Antibody Fv designs against a bacterial Activator of Hsp90 ATPase homologue 1/2-like C-terminal domain-containing protein

Target sequence: MSERSAKHSTFVIERNYKHSPARVFAAWAGQAAKASWFPKAEEFDFRVGGREFNRGGPPGGPVYTFDACYQEIVQNTRIVYSYTLNMEDKRMSVSVTTVEFESVDGGTRLIYTEQGVFLDGLDTPEQREHGTKVMLDRLGEVLDAQ

Starting antibody, with heavy (HC) and light (LC) chains each numbered sequentially: VH: EVQLVQSGPELKKPGASVKVSCKASGYLFMFDGINWVRQAPGQGLEWMGWIIILNHELTYADDFKGRFVFSLDTSVSTAYLQISSLKAEDTAVYYCERANEDSNWGQGTLVTVSS VL: DIQVTQSPSSLSASVGDRVTITCITSTDIGNKLNWYQQKPGKVPKLLISGASTLQPGVPSRFSGSGSGTDFTLTISSLQPEDVATYYCLQYYTNRLTFGQGTKVEIK

The two are predicted to dock like this:
Amino acid sequence: MSERSAKHSTFVIERNYKHSPARVFAAWAGQAAKASWFPKAEEFDFRVGGREFNRGGPPGGPVYTFDACYQEIVQNTRIVYSYTLNMEDKRMSVSVTTVEFESVDGGTRLIYTEQGVFLDGLDTPEQREHGTKVMLDRLGEVLDAQ
Amino acid sequence: EVQLVQSGPELKKPGASVKVSCKASGYLFMFDGINWVRQAPGQGLEWMGWIIILNHELTYADDFKGRFVFSLDTSVSTAYLQISSLKAEDTAVYYCERANEDSNWGQGTLVTVSS
Amino acid sequence: DIQVTQSPSSLSASVGDRVTITCITSTDIGNKLNWYQQKPGKVPKLLISGASTLQPGVPSRFSGSGSGTDFTLTISSLQPEDVATYYCLQYYTNRLTFGQGTKVEIK
């Protein structure tokens, strides 16, 4: 009946953007800016201890929730947050994410590291990593368009 | 503003297969679903099922389990409907719809199955 | 499966008339019902979500009401551009059901 499991994983994604660390960081730090490449938050409190909360899903389907807590914010340099994903009342995953903004010649090297546990086969680390790459590529498109 | 652009009309013989594409311009958010909806000539709308972006979770209406397969290639923001072992009764317009709080429809793809 | 019975199947009314379309479901679905408009030769368009929430850009002459098993779409003053087939969709379960449609024409 139920299939209990816990799969632990760490993945690292690097992206080079042709924009300053301050510009790239601002796309994470502002609710309106972030909504152009990430689901629009119902709560968005960008400070240590602050919450970022979002829910969604198609009509008739499960309601998914993203629930994050900011653990460290170093202006233009580093963001650390923990987050959960739920499908209804079922916990899909719990992660700690670190986003680093490194100044490089011609822009920013962003390093996204996610460490998490993926529960009961409700999602996989491989799908999460792939979706994250798509999200970070969308961020690049938004930055280039402005 | 997400726009969905579907592949062009298909003319097929019974027993063949067809793959309809549904490409999103803009961005598909992880909690969105892509619904597939069928409309046979002169008939109403019929929900076929969906695929969810986040984890590729699939739901098929009972009448569409088997020969109908939904898939997703998020690297090109494209959803697919594949129909195998085509029958004359599969002749219809097939719509994709991106659904969350709002709704965006593709232009529809006419699939005609005749001998 | 939840059955959705939409009535009438068609109607013809004059410009300016009040038009009422109903959907009745076989079980209580709360407010989990959407209304769609499909103009001739066009794709469907969401008009009303959650039984009563008017979508952006939809004229205020459209309204939705009801909960439980009985739902109504009302056009307070029919206009020529409202010629279309209207569908309700229940989404209470993960097995969505469209009503069979109501074709609205101008006399």

All structures and binding outcomes here are computed predictions, not measurements.

1. Is HC E57R, in CDR-H2, predicted to make this antibody a weaker binder? Result: Yes, far weaker. The glutamate hydrogen-bonds to target Y64, whereas the arginine variant cannot be placed reliably on the target. A longer, oppositely charged side chain probably suits this spot poorly. The starting antibody remains the baseline.

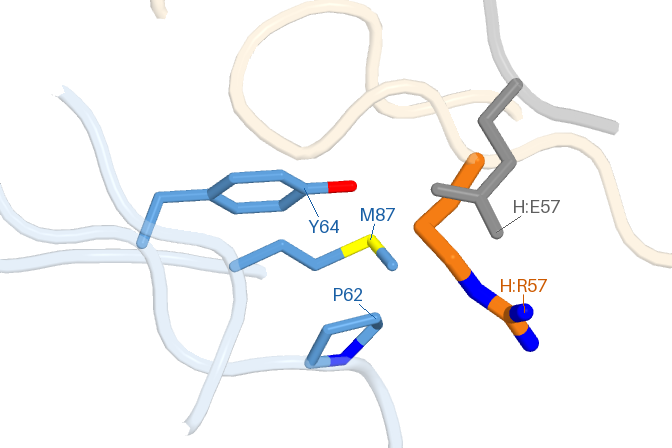
HC E57R beside target P62, Y64 and M87, with the old side chain gray, the new one orange and target residues blue. Here and below, any dashes link polar atoms that lie close in one sampled model; a bond that most other predictions lack is treated as absent in the text.

2. If HC N100H + LC Y91E were made, in CDR-H3 and CDR-L3, would the antibody lose grip? Result: Yes, its predicted grip would loosen greatly. HC N100 grazes target G56, G57 and P59, while LC Y91 rests against target P59 and G60, with a backbone hydrogen bond to G60. The variant has no dependable binding arrangement. Trading a ring for a charge beside this uncharged loop may hurt, but neither change can be singled out here.

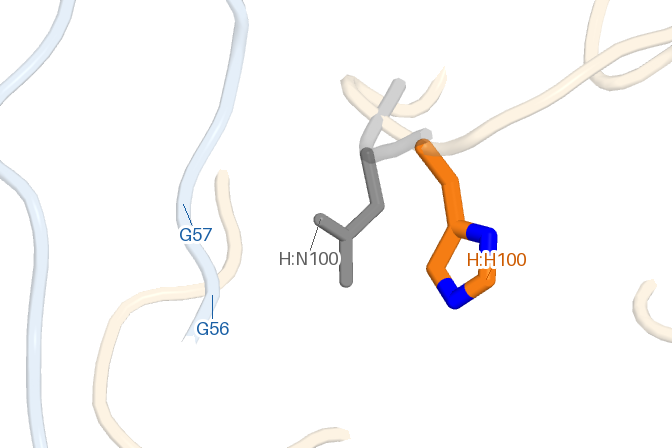
HC N100H with target G56 and G57.

3. What is the predicted binding outcome of LC G30S, in CDR-L1? Result: Essentially unchanged binding. Neither glycine nor serine makes lasting contact with the target, which may explain the indifference. Elsewhere, HC F29 gains contact with target W37, without evident benefit. The change is not kept.

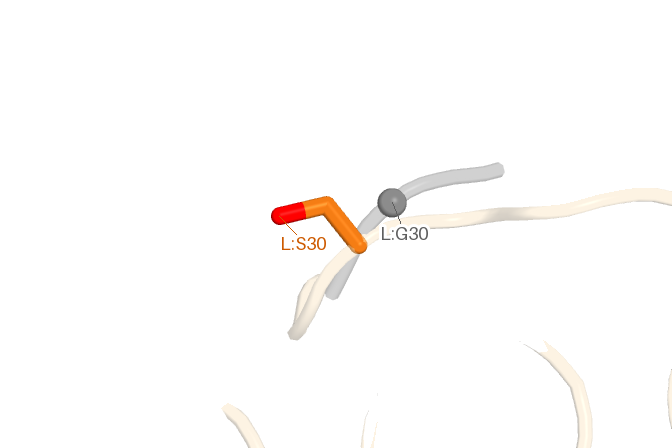
LC G30S, with no target residue near enough to draw.

4. Does HC F29I, in CDR-H1, weaken predicted binding? Result: Yes, it gives a weaker binder and is dropped. Phenylalanine lies against target F38 and P39; isoleucine only brushes P39. HC M30 exchanges target F66 for M135, HC F31 loses target T65, and HC N55 loses its hydrogen bond to the target L122 backbone. Isoleucine branches close to the backbone, which may unsettle the loop.

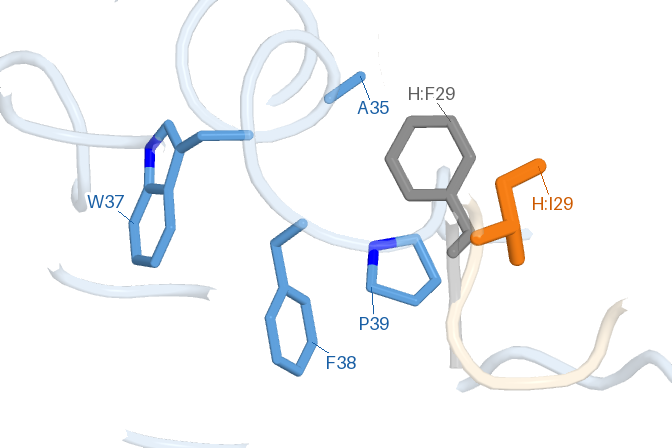
HC F29I with target A35, W37, F38 and P39.

5. Would HC N55Y, in CDR-H2, cost the antibody its grip? Result: Its modelled grip would loosen sharply. The asparagine hydrogen-bonds to the backbone of target L122, and its own backbone bonds to target Q127. With tyrosine, no convincing complex emerges. The large ring probably cannot reproduce the compact amide's bonding geometry.

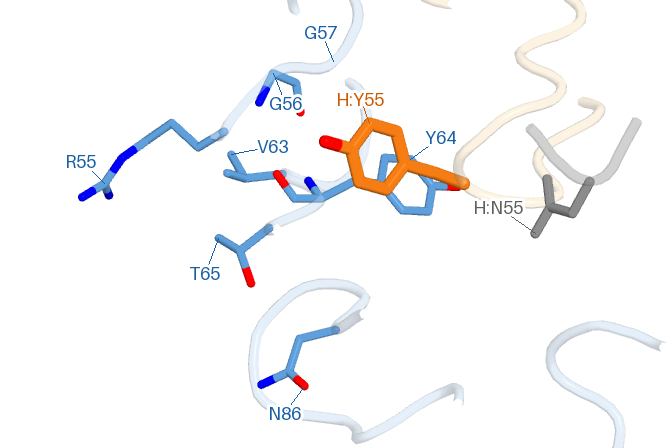
HC N55Y with target R55, G56, G57, V63, Y64, T65 and N86.

6. How does HC N55G affect computed binding? Result: Severely impaired binding. Glycine has no side chain to bond with the target L122 backbone, and the antibody's placement becomes uncertain. Since both a larger and a smaller residue fare badly, the amide itself seems to matter.

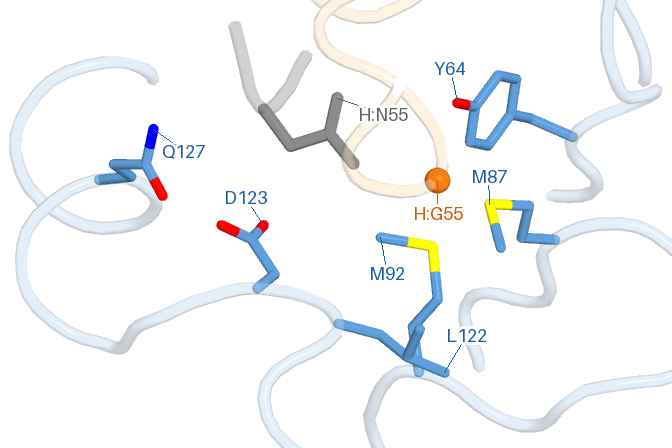
HC N55G with target Y64, M87, M92, L122, D123 and Q127.

7. Might HC F29H make this a weaker binder? Result: Not weaker, just about equivalent in prediction. Histidine keeps contact with target P39 but not F38, and HC N55 loses its bond to target L122. A flat ring may substitute adequately for phenylalanine, and that bond alone seems not to explain the value of HC N55. The baseline stands.

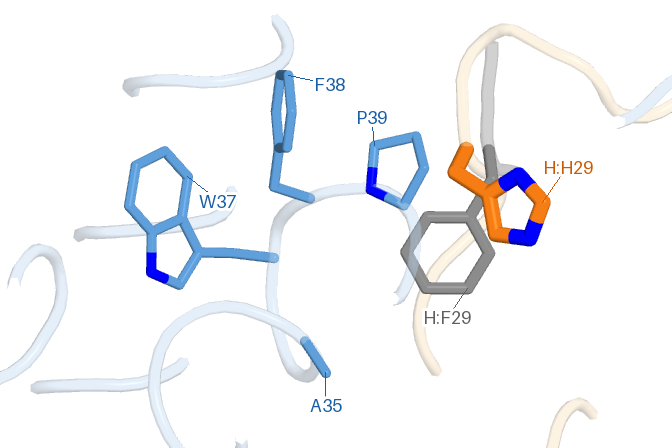
HC F29H with target A35, W37, F38 and P39.

8. If HC A99G were made, in CDR-H3, would the grip slacken? Result: Yes, the predicted grip would be far looser. Alanine only skims target P58 and P59, yet the glycine variant finds no reliable fit. Such faint contacts do not explain the loss; greater loop flexibility is one possibility.

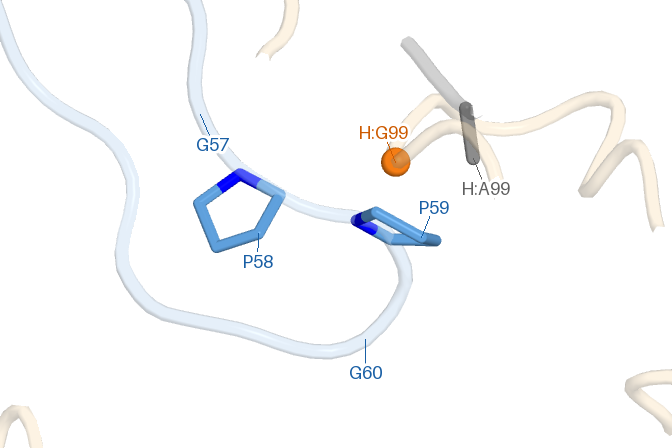
HC A99G with target G57, P58, P59 and G60.

9. What binding outcome is expected from LC L96M, in CDR-L3? Result: Greatly impaired binding. Leucine lightly touches target P59 and G60, while methionine leaves the bound arrangement unresolved. Both are hydrophobic, so shape or flexibility may matter, though the contacts offer no clear cause.

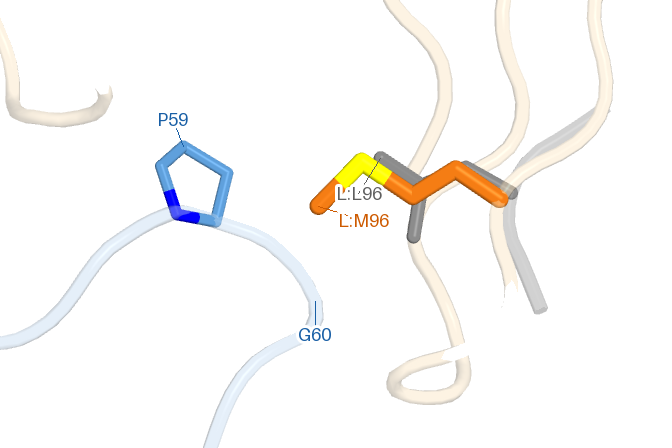
LC L96M with target P59 and G60.

10. Does HC N100L make the antibody a weaker binder? Result: Yes, it is predicted to be much weaker. Asparagine sits at the fringe of target G56, G57 and P59, and the leucine variant has no trustworthy placement. Leucine is similar in size but nonpolar, suggesting that the amide matters, perhaps for the shape of CDR-H3.

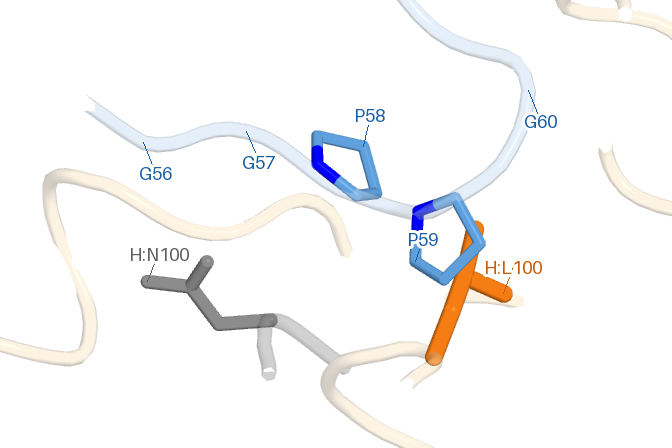
HC N100L with target G56, G57, P58, P59 and G60.

11. Would an HC I52E variant, altered in CDR-H2, lose grip? Result: Yes, its computed grip would loosen drastically. Isoleucine nestles against target P58 and Y64; with glutamate, no well-defined complex is found. Burying a charge against those rings is probably costly. The baseline is still the starting antibody.

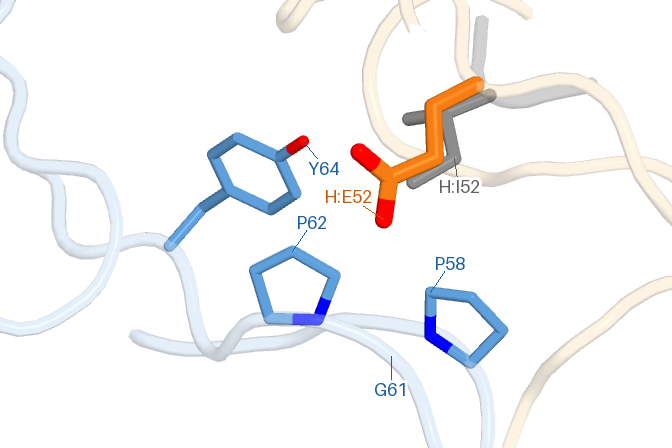
HC I52E with target P58, G61, P62 and Y64.

12. What does HC F29L + HC I52V do to predicted binding? Result: Improved binding, and both changes enter the baseline. HC L29 gives up phenylalanine's contacts with target F38 and P39, while HC V52 retains target P58 and Y64. HC F31 exchanges target F66 for P39, HC W50 reaches target P62, and HC N55 gains a hydrogen bond to target Y64. The smaller valine may let its neighbours settle closer, but neither change is tested alone.

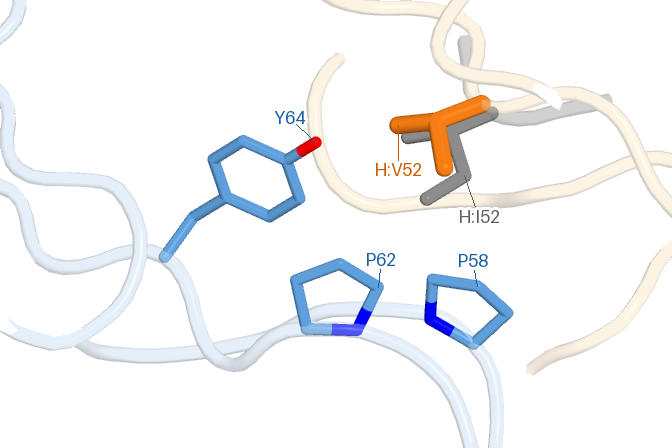
HC I52V with target P58, P62 and Y64.

13. Is LC L96H expected to weaken binding? Result: Not weaker; stronger, in fact, and the change is kept. Like leucine, histidine only grazes target P59 and G60. Elsewhere, HC Y27 gains contact with target D137 and E141, hydrogen-bonding to the latter, while HC F31 loses target L85 and HC L54 loses target M92. A polar ring may suit the target loop's backbone better than leucine or methionine, though the local contacts do not establish this.

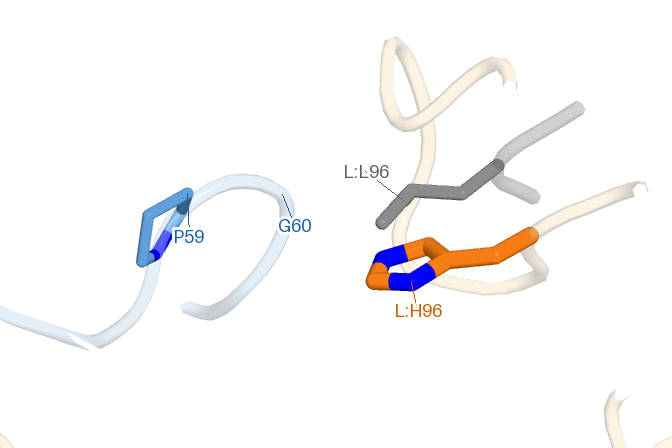
LC L96H with target P59 and G60.

14. If HC F31I were made, in CDR-H1, would the antibody lose grip? Result: Yes, its predicted grip would loosen greatly, so the baseline holds. Phenylalanine spreads across target P39, R55, G56, G57 and Y64, whereas the isoleucine variant cannot be positioned with confidence. Glycines leave the backbone accessible, and a flat ring probably covers it better than a branched chain.

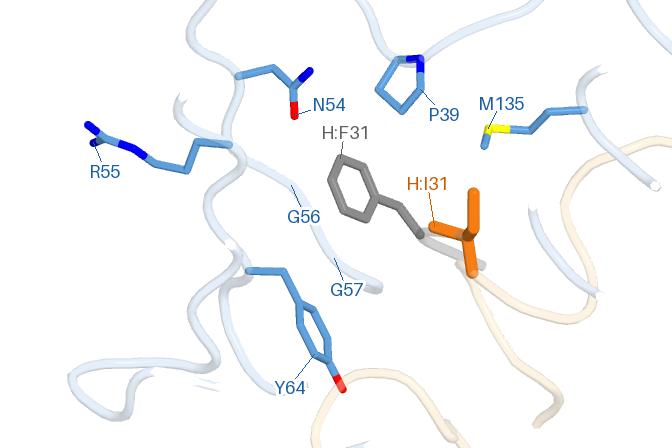
HC F31I with target P39, N54, R55, G56, G57, Y64 and M135.

15. What is the computed binding outcome of LC N94F, in CDR-L3? Result: Improved binding, and the change joins the baseline. Asparagine makes a backbone-to-backbone hydrogen bond with target G60; phenylalanine instead lies against target G61, P62 and E88. The ring's added surface plausibly outweighs the contacts that HC W50 loses with target P58 and G60.

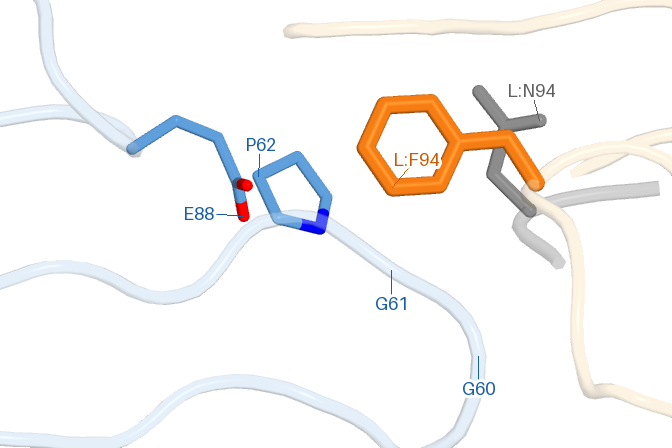
LC N94F with target G60, G61, P62 and E88.

16. Does LC F94Y make this a weaker binder? Result: Not weaker, just roughly equivalent as modelled. Tyrosine preserves the contacts with target G61 and P62 and hydrogen-bonds to target E88 instead of resting against it. That bond may only repay the cost of shedding water. Phenylalanine stays.

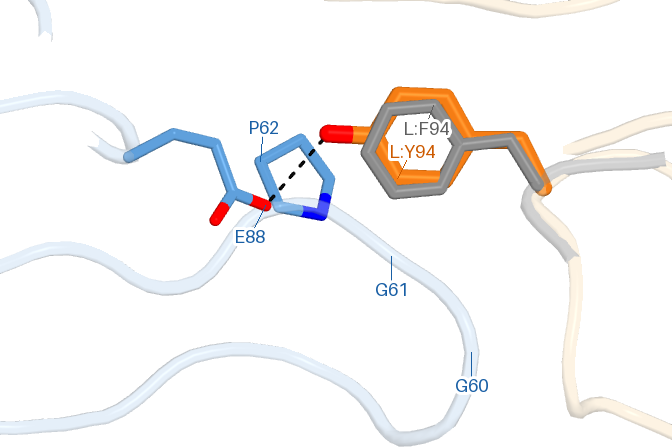
LC F94Y with target G60, G61, P62 and E88.

The best overall is design 15, carrying HC F29L + HC I52V + LC L96H + LC N94F. It is predicted to bind far better than the start, with a confidently modelled interface.

Final sequence: VH: EVQLVQSGPELKKPGASVKVSCKASGYLLMFDGINWVRQAPGQGLEWMGWIVILNHELTYADDFKGRFVFSLDTSVSTAYLQISSLKAEDTAVYYCERANEDSNWGQGTLVTVSS VL: DIQVTQSPSSLSASVGDRVTITCITSTDIGNKLNWYQQKPGKVPKLLISGASTLQPGVPSRFSGSGSGTDFTLTISSLQPEDVATYYCLQYYTFRHTFGQGTKVEIK

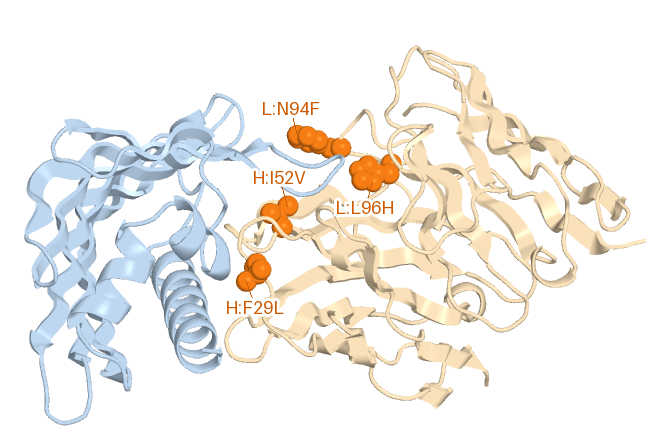
The whole final complex, with the target pale blue, the antibody pale orange and side chains that differ from the start as orange spheres.

What does this target want from a binder? The predictions favor rings around its glycine- and proline-rich stretch from G56 to P62: HC F31, HC W50, LC Y91, phenylalanine or tyrosine at LC 94, and histidine at LC 96. In the final complex, HC W50 and LC H96 both hydrogen-bond to the target G60 backbone.

Around target Y64, they favor a compact hydrophobic residue at HC 52 and asparagine at HC 55, which bonds to target Y64, L122 and Q127. HC Y27 extends the interface along the target helix from V134 to E141. HC 29 tolerates histidine and, at least alongside HC V52, leucine.

The predictions argue against isoleucine at HC 29 or 31, glutamate at HC 52, tyrosine or glycine at HC 55, arginine at HC 57 and methionine at LC 96. They also favor retaining HC A99 and HC N100, however slight their contacts appear.